The most distinctive feature of this site is a tryptophan on a target helix, set beside a run of positively charged side chains. The target is DarP, the dual-action ribosomal maturation protein from Chromobacteriaceae, a bacterial factor that helps assemble the large ribosomal subunit. The binder is a 72-residue helical minibinder. Structures and outcomes alike were computed here; nothing was measured in the laboratory.

Target, DarP: MSDYQNDGQDDGFVSKSQRKRDMDALQDLGSELVELSKDTLKKMALPEDLLSALLEHKRLTAHGAIRRQLQYIGKLMRNVDPEPIQQYLQILKGESSEHISWQKLLERWRDKLMADDANQPLFLQSFPETDPKQLHSLVRQSRKEKQDNKPPKAFRQLYQLIKEQIPEPGKPRIWQKDEAEDDE

Starting binder: SEEDDRDLMFMALYLQMIQDMRADGEPLEDVRKEAAVLRGALERFKKRAEPESMARQKALFKEFLKAEKAVQ

Predicted starting complex, target first:
């Protein structure tokens, strides 16, 4: 017989309130997994039955079948160690946030260059490897495209010029990989 | 390393963007979101940074804390 104290620390015993929070957290975690892409799920090294259930969920279209599948996924989550999954999701969220913020930084510079020529010397001061003639030409062409309601070709090229000077930051070490960018 | 230099450059430019957002009068909730992202990046970098990068990381983090406090 082990000695317990209801208000003390207990390695093998949890309160009723804590059990409810733990079950709610597992349900939330299952809901996050459902939202991930097929490719991401395959990379996570999930238990085979859980992975199969998540992939099956993506194939279902009938509301009743979807609801039943989600209940089944919830049951499977009860037997899964959540910590490796939580760690992986934290990495993806951090990677996503940094990527979005990097894109915002590039777009903010492009908007400033489009709005006022005074920003060209500031950009060149910050990024002196930039070709000033190319920068000036792309800004002028971008404004003309917009004025003429033409496809934003120079506008996209200006983004790429800025991106050349501000490379995407590295991904977290655990899941760092090279990415191939598709050209359009 | 070149990777540390790249990441430090990004974080410095990002701090400047946060400061510019404040100066431009953007909503504080938006500025706080970006500050939270930069805090995470700085903390993750601290865990992996090579010794020669630590002085620059510490200096940058000190400047970030001033900016973060201003939007609390």
């Amino acid at each position: 017989m082990s000695d317990y104290q209801n208000d003390g620390q207990d390695d093998g015993f949890v309160s009723k309130s804590q059990r409810k929070r733990d079950m709610d957290a597992l349900q939330d975690l299952g809901s996050e997994l459902v939202e991930l892409s097929k490719d991401t799920l395959k990379k996570m090294a999930l238990p085979e039955d859980l992975l199969s259930a998540l992939l099956e969920h993506k194939r279902l279209t009938a509301h009743g079948a979807i609801r039943r599948q989600l209940q089944y996924i919830g049951k499977l989550m009860r037997n899964v160690d959540p910590e490796p999954i939580q760690q992986y999701l934290q990495i993806l969220k951090g990677e996503s946030s940094e990527h979005i913020s990097w894109q915002k930084l590039l777009e903010r510079w492009r908007d400033k260059l489009m709005a006022d020529d005074a920003n060209q010397p500031l950009f060149l001061q910050s990024f002196p490897e930039t070709d000033p003639k190319q920068l000036h030409s792309l800004v002028r062409q971008s404004r003309k495209e917009k004025q003429d309601n033409k496809p934003p070709k120079a506008f996209r090229q200006l983004y790429q010029l800025i991106k050349e000077q501000i490379p995407e930051p590295g991904k977290p070490r655990i899941w760092q990989k090279d990415e191939a960018e598709d050209d359009e | 390393s070149e990777e540390d230099d790249r990441d430090l450059m990004f974080m410095a430019l990002y701090l400047q963007m946060i400061q510019d957002m404040r100066a431009d009068g953007e909503p504080l909730e938006d500025v706080r979101k970006e500050a939270a992202v930069l805090r995470g990046a700085l903390e993750r970098f601290k865990k992996r940074a090579e010794p020669e990068s630590m002085a620059r990381q510490k200096a940058l983090f000190k400047e970030f804390l001033k900016a973060e406090k201003a939007v609390q």

The tryptophan is Trp102 of the target. In the starting model, the binder's Phe10 lay against it and against Pro169 of a nearby loop. Phe10 belongs to the binder's first helix, which also placed Arg6 and Met9 on the target's Pro167, and Leu13 on Phe127 and Ile166. Further along that helix the chemistry became ionic: Asp20 paired with the target's Lys112, and Asp24 with Arg108, which also paired with Glu26 in the loop that follows. The second helix brought Glu34 to Ser101 and Lys104, Val37 to Ser97, and Arg44 to Glu98. So the site offers a greasy end, a basic end, and small polar residues between them.

## Trial 1: L13P

The first substitution replaced Leu13, in the middle of the binder's first helix, with proline. The leucine touched Phe127 and Ile166 of the target, two hydrophobic loop residues. Relative to the starting design, L13P was predicted to make the interaction with the target stronger, so it was carried forward. Pro13 touched the same two residues. The contacts therefore don't explain the gain; proline's rigidity may have contributed, though it is usually a poor fit inside a helix.

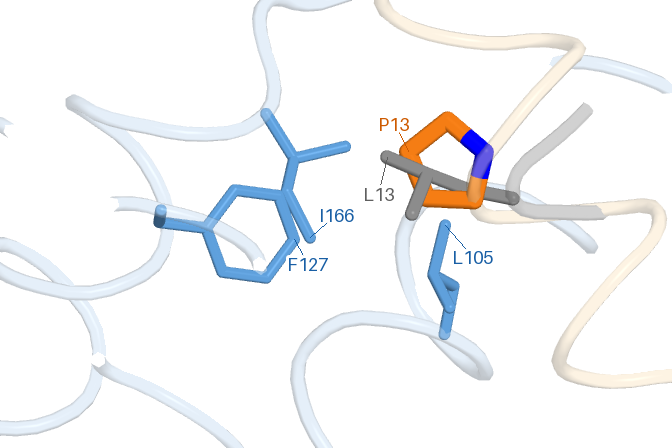
L13P beside the target's Leu105, Phe127 and Ile166, with the old side chain in gray, the new one in orange and the target's residues in blue. The close-ups each come from a single predicted structure, whose polar contacts are dashed; some don't hold up in repeat predictions, and the text doesn't count them.

## Trial 2: E3I and D4V

Two acids near the start of the first helix became hydrophobic. Asp4 formed a salt bridge with the target's Arg173, and Glu3 made only slight contact with it. After E3I and D4V, the binder was predicted to bind more loosely, and the best design so far stayed as it was. Neither Ile3 nor Val4 kept a steady contact. The likely reason is lost charge: an aliphatic side chain cannot pair with an arginine. The two substitutions were not separated.

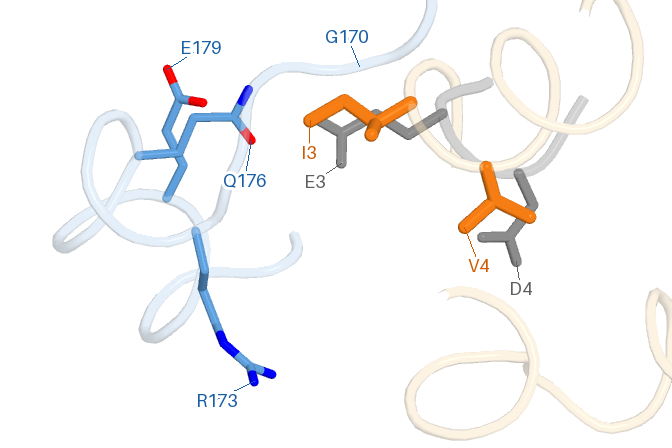
E3I and D4V beside the target's Gly170, Arg173, Gln176 and Glu179.

## Trial 3: P13A

This trial returned to position 13, replacing the proline with alanine. Pro13 rested on Phe127 and Ile166 of the target. In the computed model, P13A rendered the binder less sticky toward the target, and proline was kept. Ala13 still reached both residues, so the contacts alone don't account for the drop. Alanine is smaller, and probably covered less of this hydrophobic surface.

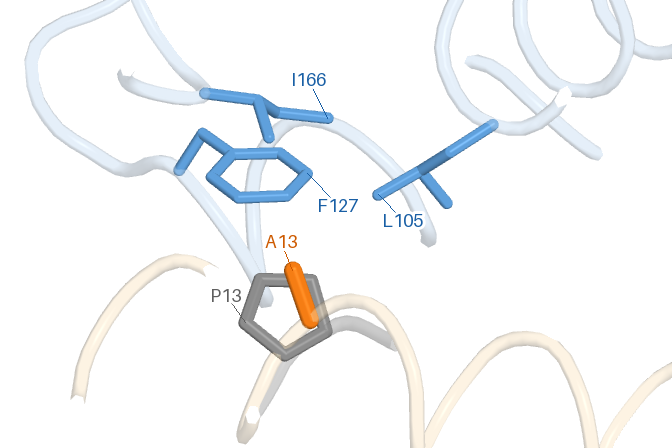
P13A beside the target's Leu105, Phe127 and Ile166.

## Trial 4: M9I and K33Q

Met9, on the first helix, lay against the target's Pro167. Lys33, on the second, sat near Lys104, a like charge. M9I with K33Q is worth a look, because the pair was predicted to impair binding to the target severely; neither substitution was kept. Ile9 made only faint contact with Gln165 and Pro167, Gln33 made no steady contact, and Arg44 lost its contact with Gly94. Isoleucine, branched and shorter in reach than methionine, may have suited Pro167 less well, but the loss can't be assigned to either substitution.

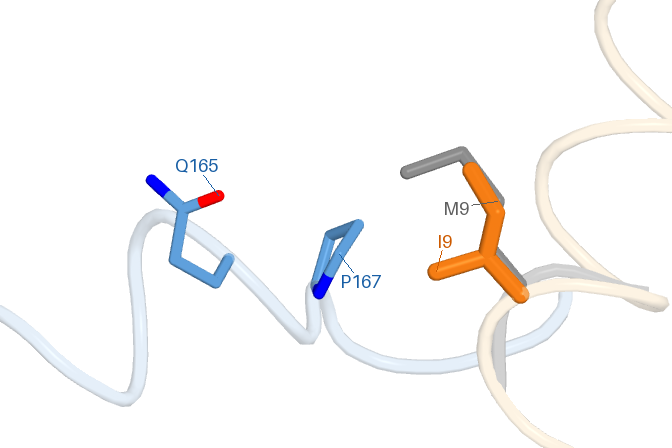
M9I beside the target's Gln165 and Pro167.

## Trial 5: K33D

Here Lys33 was changed alone, to aspartate. As before, the lysine stood close to the target's Lys104 without a favorable contact. Relative to the best design so far, K33D was predicted to make the interaction with the target weaker, and Lys33 remained. Asp33 made no steady contact. On charge alone, an acid near Lys104 ought to have helped, so the contacts leave this result unexplained.

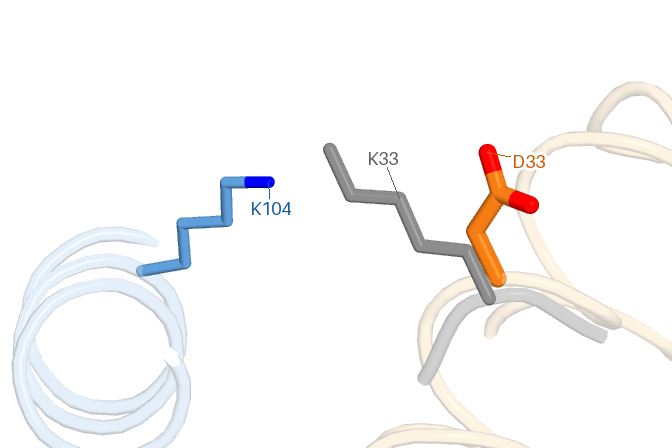
K33D beside the target's Lys104.

## Trial 6: F10L and V37H

Phe10 touched Trp102, Leu105 and Pro169 of the target; Val37, on the second helix, touched Ser97 and Glu98. After F10L and V37H, the binder was predicted to bind about as before, so the best design so far was unchanged. The pose, however, shifted. Leu10 now met Pro167 and Pro172, while His37 hydrogen-bonded to Ser97 and Ser101 and touched Trp175. Asp7 gained a salt bridge with Arg173 and contact with Ile174, but Arg6 and Met9 left Pro167, and Pro13 left Ile166. The new polar contacts may have offset the lost hydrophobic ones.

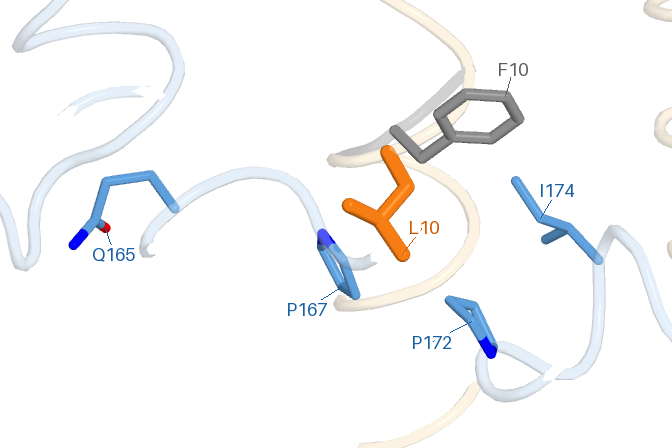
F10L beside the target's Gln165, Pro167, Pro172 and Ile174, with the old binder laid onto the new pose.

## Trial 7: E34Y

Glu34, on the second helix, did two jobs: it hydrogen-bonded to the target's Ser101 and formed a salt bridge with Lys104. In the computed model, its replacement by tyrosine rendered the binder far less sticky toward the target, and the glutamate stayed. No reliable placement of the complex emerged, so the contacts of Tyr34 can't be read. The simplest inference is that tyrosine, being uncharged, could not replace the salt bridge to Lys104.

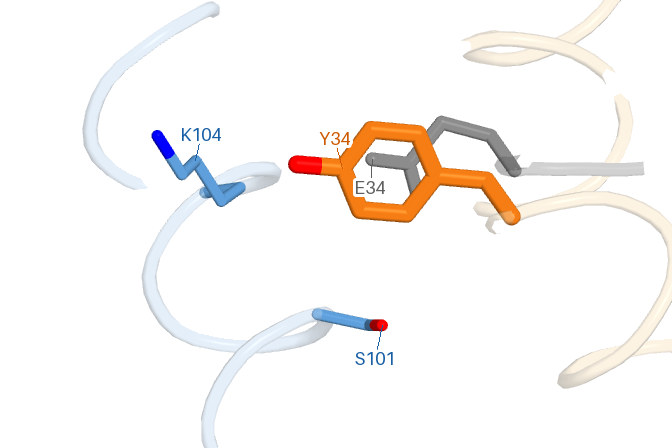
E34Y beside the target's Ser101 and Lys104.

## Trial 8: E34G and V37Q

The same glutamate was replaced again, this time by glycine, together with its neighbor on the second helix, Val37, which lay on Ser97 and Glu98 of the target. E34G with V37Q is worth a look, because the pair was predicted to impair binding to the target severely, and both original residues were retained. Again the model gave no trustworthy pose. Glycine has no side chain with which to reach Ser101 or Lys104, which probably mattered; the share due to Gln37 is unknown.

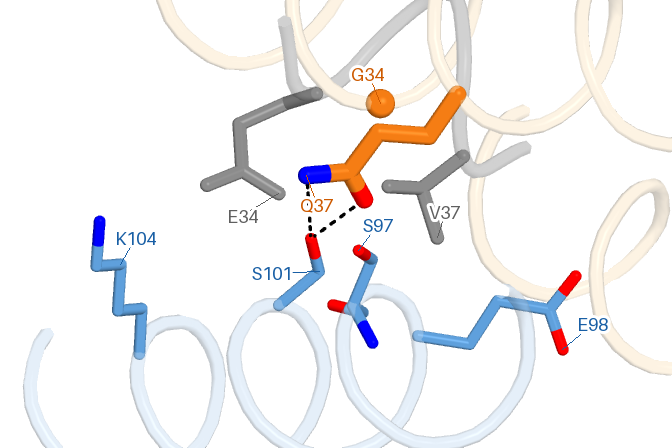
V37Q and E34G beside the target's Ser97, Glu98, Ser101 and Lys104.

## Trial 9: M9L and V37H

Met9 still covered the target's Pro167, and Val37 still touched Ser97 and Glu98. Relative to the best design so far, M9L with V37H was predicted to make the interaction with the target weaker, so neither was adopted. Leu9 kept its contact with Pro167. His37 touched Ser97 and hydrogen-bonded to Ser101, but no longer touched Glu98. One more hydrogen bond evidently did not pay for the change, and the contacts don't show which substitution cost more.

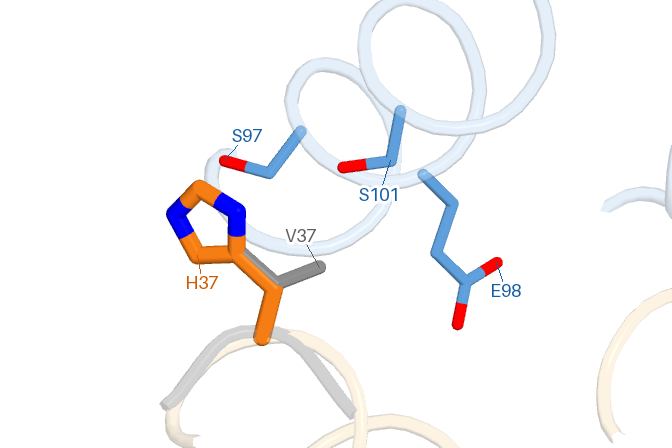
V37H beside the target's Ser97, Glu98 and Ser101.

## Trial 10: M9Q and M21Y

This pair changed two methionines of the first helix: Met9, on Pro167, and Met21, which only grazed the target's Arg108. After M9Q and M21Y, the binder was predicted to bind far more loosely, and both methionines were kept. Gln9 still touched Pro167, while Tyr21 found no steady contact. Nearby, Asp20 lost its salt bridge with Lys112, Asp24 formed one there instead, and Phe10 lost Leu105. A polar glutamine probably suits a proline surface less well than methionine, but the disturbance around Lys112 may have mattered as much.

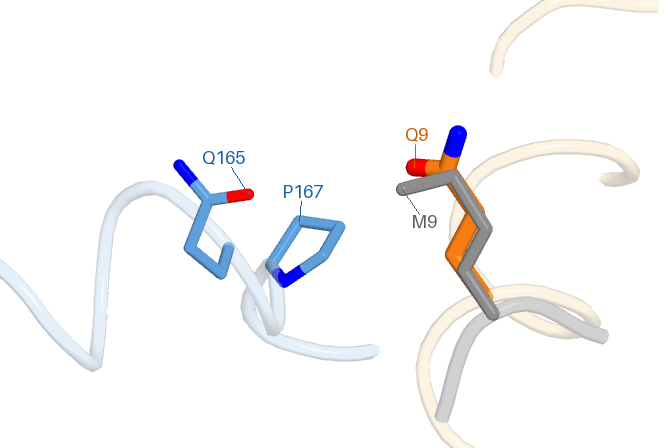
M9Q beside the target's Gln165 and Pro167.

## Trial 11: D4E

Asp4, near the start of the first helix, was lengthened to glutamate while its charge was kept. The aspartate paired with the target's Arg173. In the computed model, D4E rendered the binder far less sticky toward the target, so Asp4 remained. Glu4 made no steady contact, and elsewhere Pro13 lost Ile166, Ala41 lost Glu98 and Arg44 lost Gly94. Since the charge was unchanged, the difference in length is the likeliest cause, though the size of the drop is surprising.

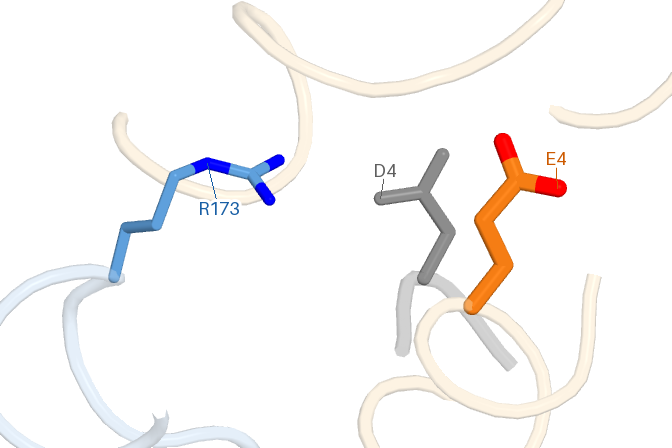
D4E beside the target's Arg173.

## Trial 12: D7N and P13A

Asp7, on the first helix, hydrogen-bonded through its side chain to the backbone of the target's Gly170, and Pro13 lay on Phe127 and Ile166. D7N with P13A is worth a look, because the pair was predicted to impair binding to the target severely; neither was carried forward. Asn7 kept the bond to Gly170. Ala13 made only weak contact with Leu105, Phe127 and Ile166, Phe10 lost Leu105, and Gln16 gained a hydrogen bond to Ser126. The smaller alanine probably contributed, as P13A alone had also been predicted to weaken binding, though less severely.

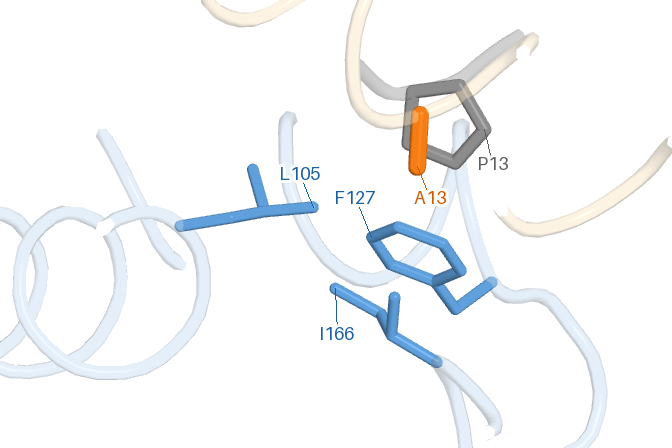
P13A beside the target's Leu105, Phe127 and Ile166.

## Trial 13: D20P and V37E

Asp20, toward the end of the first helix, formed a salt bridge with the target's Lys112. Val37 touched Ser97 and Glu98. Relative to the best design so far, D20P with V37E was predicted to make the interaction with the target much weaker, and both were dropped. No dependable pose was found. Charge offers a reason on both sides: proline cannot pair with Lys112, and Glu37 would bring a negative charge toward the target's Glu98. The two effects can't be separated.

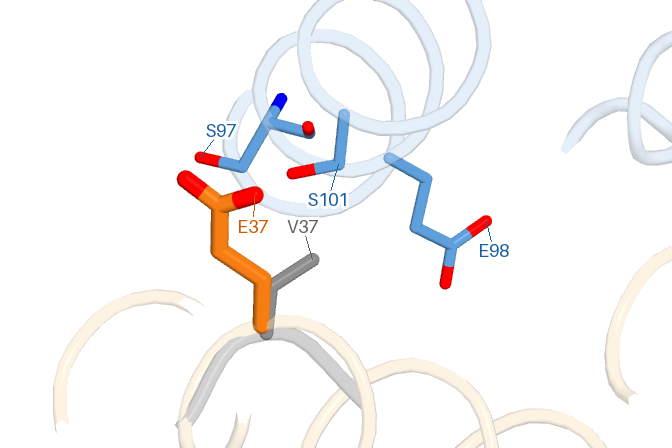
V37E beside the target's Ser97, Glu98 and Ser101, with the variant laid onto the earlier design's pose.

## Trial 14: Y14L and D24E

Both positions lie on the first helix. Tyr14 touched the target's Ser101 and hydrogen-bonded to it; Asp24 formed a salt bridge with Arg108. After Y14L and D24E, the binder was predicted to bind tighter, and both substitutions were carried forward alongside Pro13. Leu14 made only light contact with Ser101 and Leu105, and Glu24 kept the salt bridge with Arg108. Phe10 lost Leu105, and Arg44 lost Gly94. The contact list shrank, so it doesn't explain the gain, and credit can't be divided between the two.

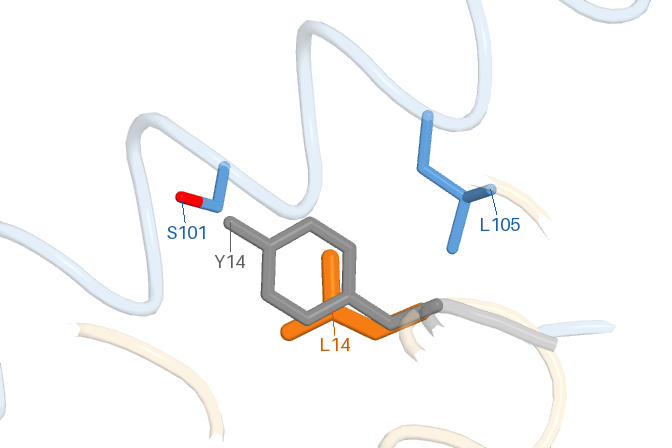
Y14L beside the target's Ser101 and Leu105.

## Trial 15: D7N

In the updated design, Asp7 no longer had a steady contact with the target. It was changed alone, to asparagine. In the computed model, D7N rendered the binder no more or less sticky toward the target, and Asp7 was kept. Asn7 did hydrogen-bond to the backbone of Gly170. A single uncharged hydrogen bond at this edge was probably worth little.

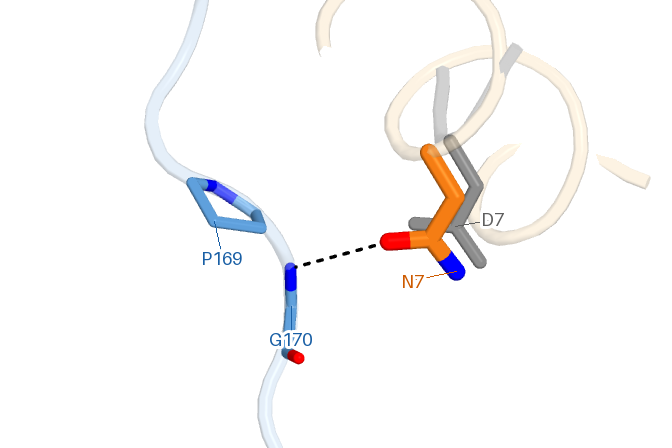
D7N beside the target's Pro169 and Gly170.

## Trial 16: E3T

Glu3, near the start of the first helix, also lacked a steady target contact in the updated design. E3T is worth a look, because it was not predicted to move binding to the target, and the best design so far stood. Thr3 made no steady contact either, which fits the flat result: the side chain had little to lose.

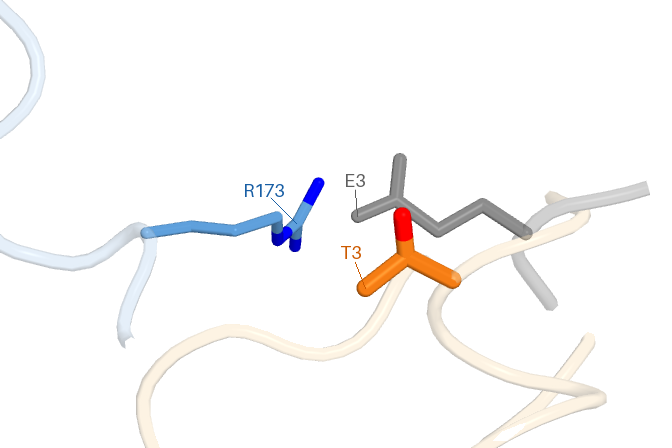
E3T beside the target's Arg173.

## Trial 17: F10Y and M21D

Phe10 lay on Glu98, Trp102 and Pro169 of the target, and Met21 brushed Lys104 and Arg108. Relative to the best design so far, F10Y with M21D was predicted to make the interaction with the target much weaker, so neither was kept. Yet Tyr10 held all three contacts and added a hydrogen bond to the backbone of Glu98, Asp21 formed a salt bridge with Arg108, and Arg44 regained Gly94. Only Met17's contact with Lys104 was lost. The contacts don't explain so large a drop.

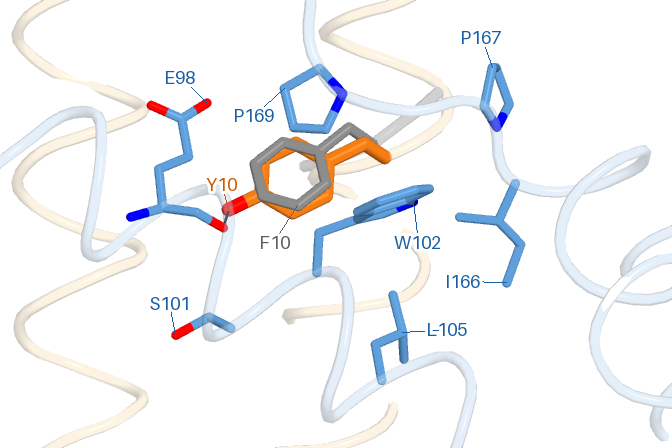
F10Y beside the target's Glu98, Ser101, Trp102, Leu105, Ile166, Pro167 and Pro169.

## The final design

The best design overall was the one reached in trial 14, with L13P, Y14L and D24E. It was predicted to bind far better than the starting design.

Final binder: SEEDDRDLMFMAPLLQMIQDMRAEGEPLEDVRKEAAVLRGALERFKKRAEPESMARQKALFKEFLKAEKAVQ

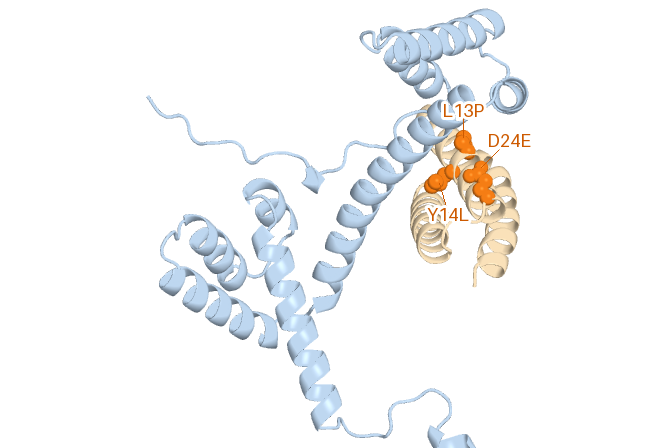
The whole final complex, with the target in pale blue, the binder in pale orange and the side chains that differ from the start as orange spheres.

## What this target wants from a binder

The predictions favor a first helix that is hydrophobic at one end and acidic at the other. At position 10, the final design kept an aromatic phenylalanine against Trp102 and Pro169. Leucine there, paired with V37H, gave a level result in a shifted pose, and tyrosine was tried only alongside M21D, so the preference is tentative. At position 9, methionine on Pro167 outlasted isoleucine, leucine and glutamine, though each came with a second substitution. At position 13, proline is the better-supported choice: it was predicted to beat both leucine and alanine in single changes.

The basic residues Lys104, Arg108 and Lys112 call for acids. Glu34, which serves Ser101 and Lys104, has the clearest case, since tyrosine alone was predicted to be much worse. Asp20 on Lys112, and Glu24 and Glu26 on Arg108, complete the pattern, but more acid is not automatically better: K33D was predicted to weaken binding, and M21D came with a large predicted loss, shared with F10Y. Asp4 proved sensitive even to a longer acid when tested before the last improvement.

At position 37, a small hydrophobic valine against Ser97 and Glu98 is a reasonable default; histidine, glutamine and glutamate never came out ahead, but none was tested alone. Positions 3 and 7 looked tolerant in the final design. What the predictions advise against is removing the charge at Glu34, shrinking Pro13, or judging a substitution by its count of new contacts, since several added hydrogen bonds or salt bridges came with no predicted gain.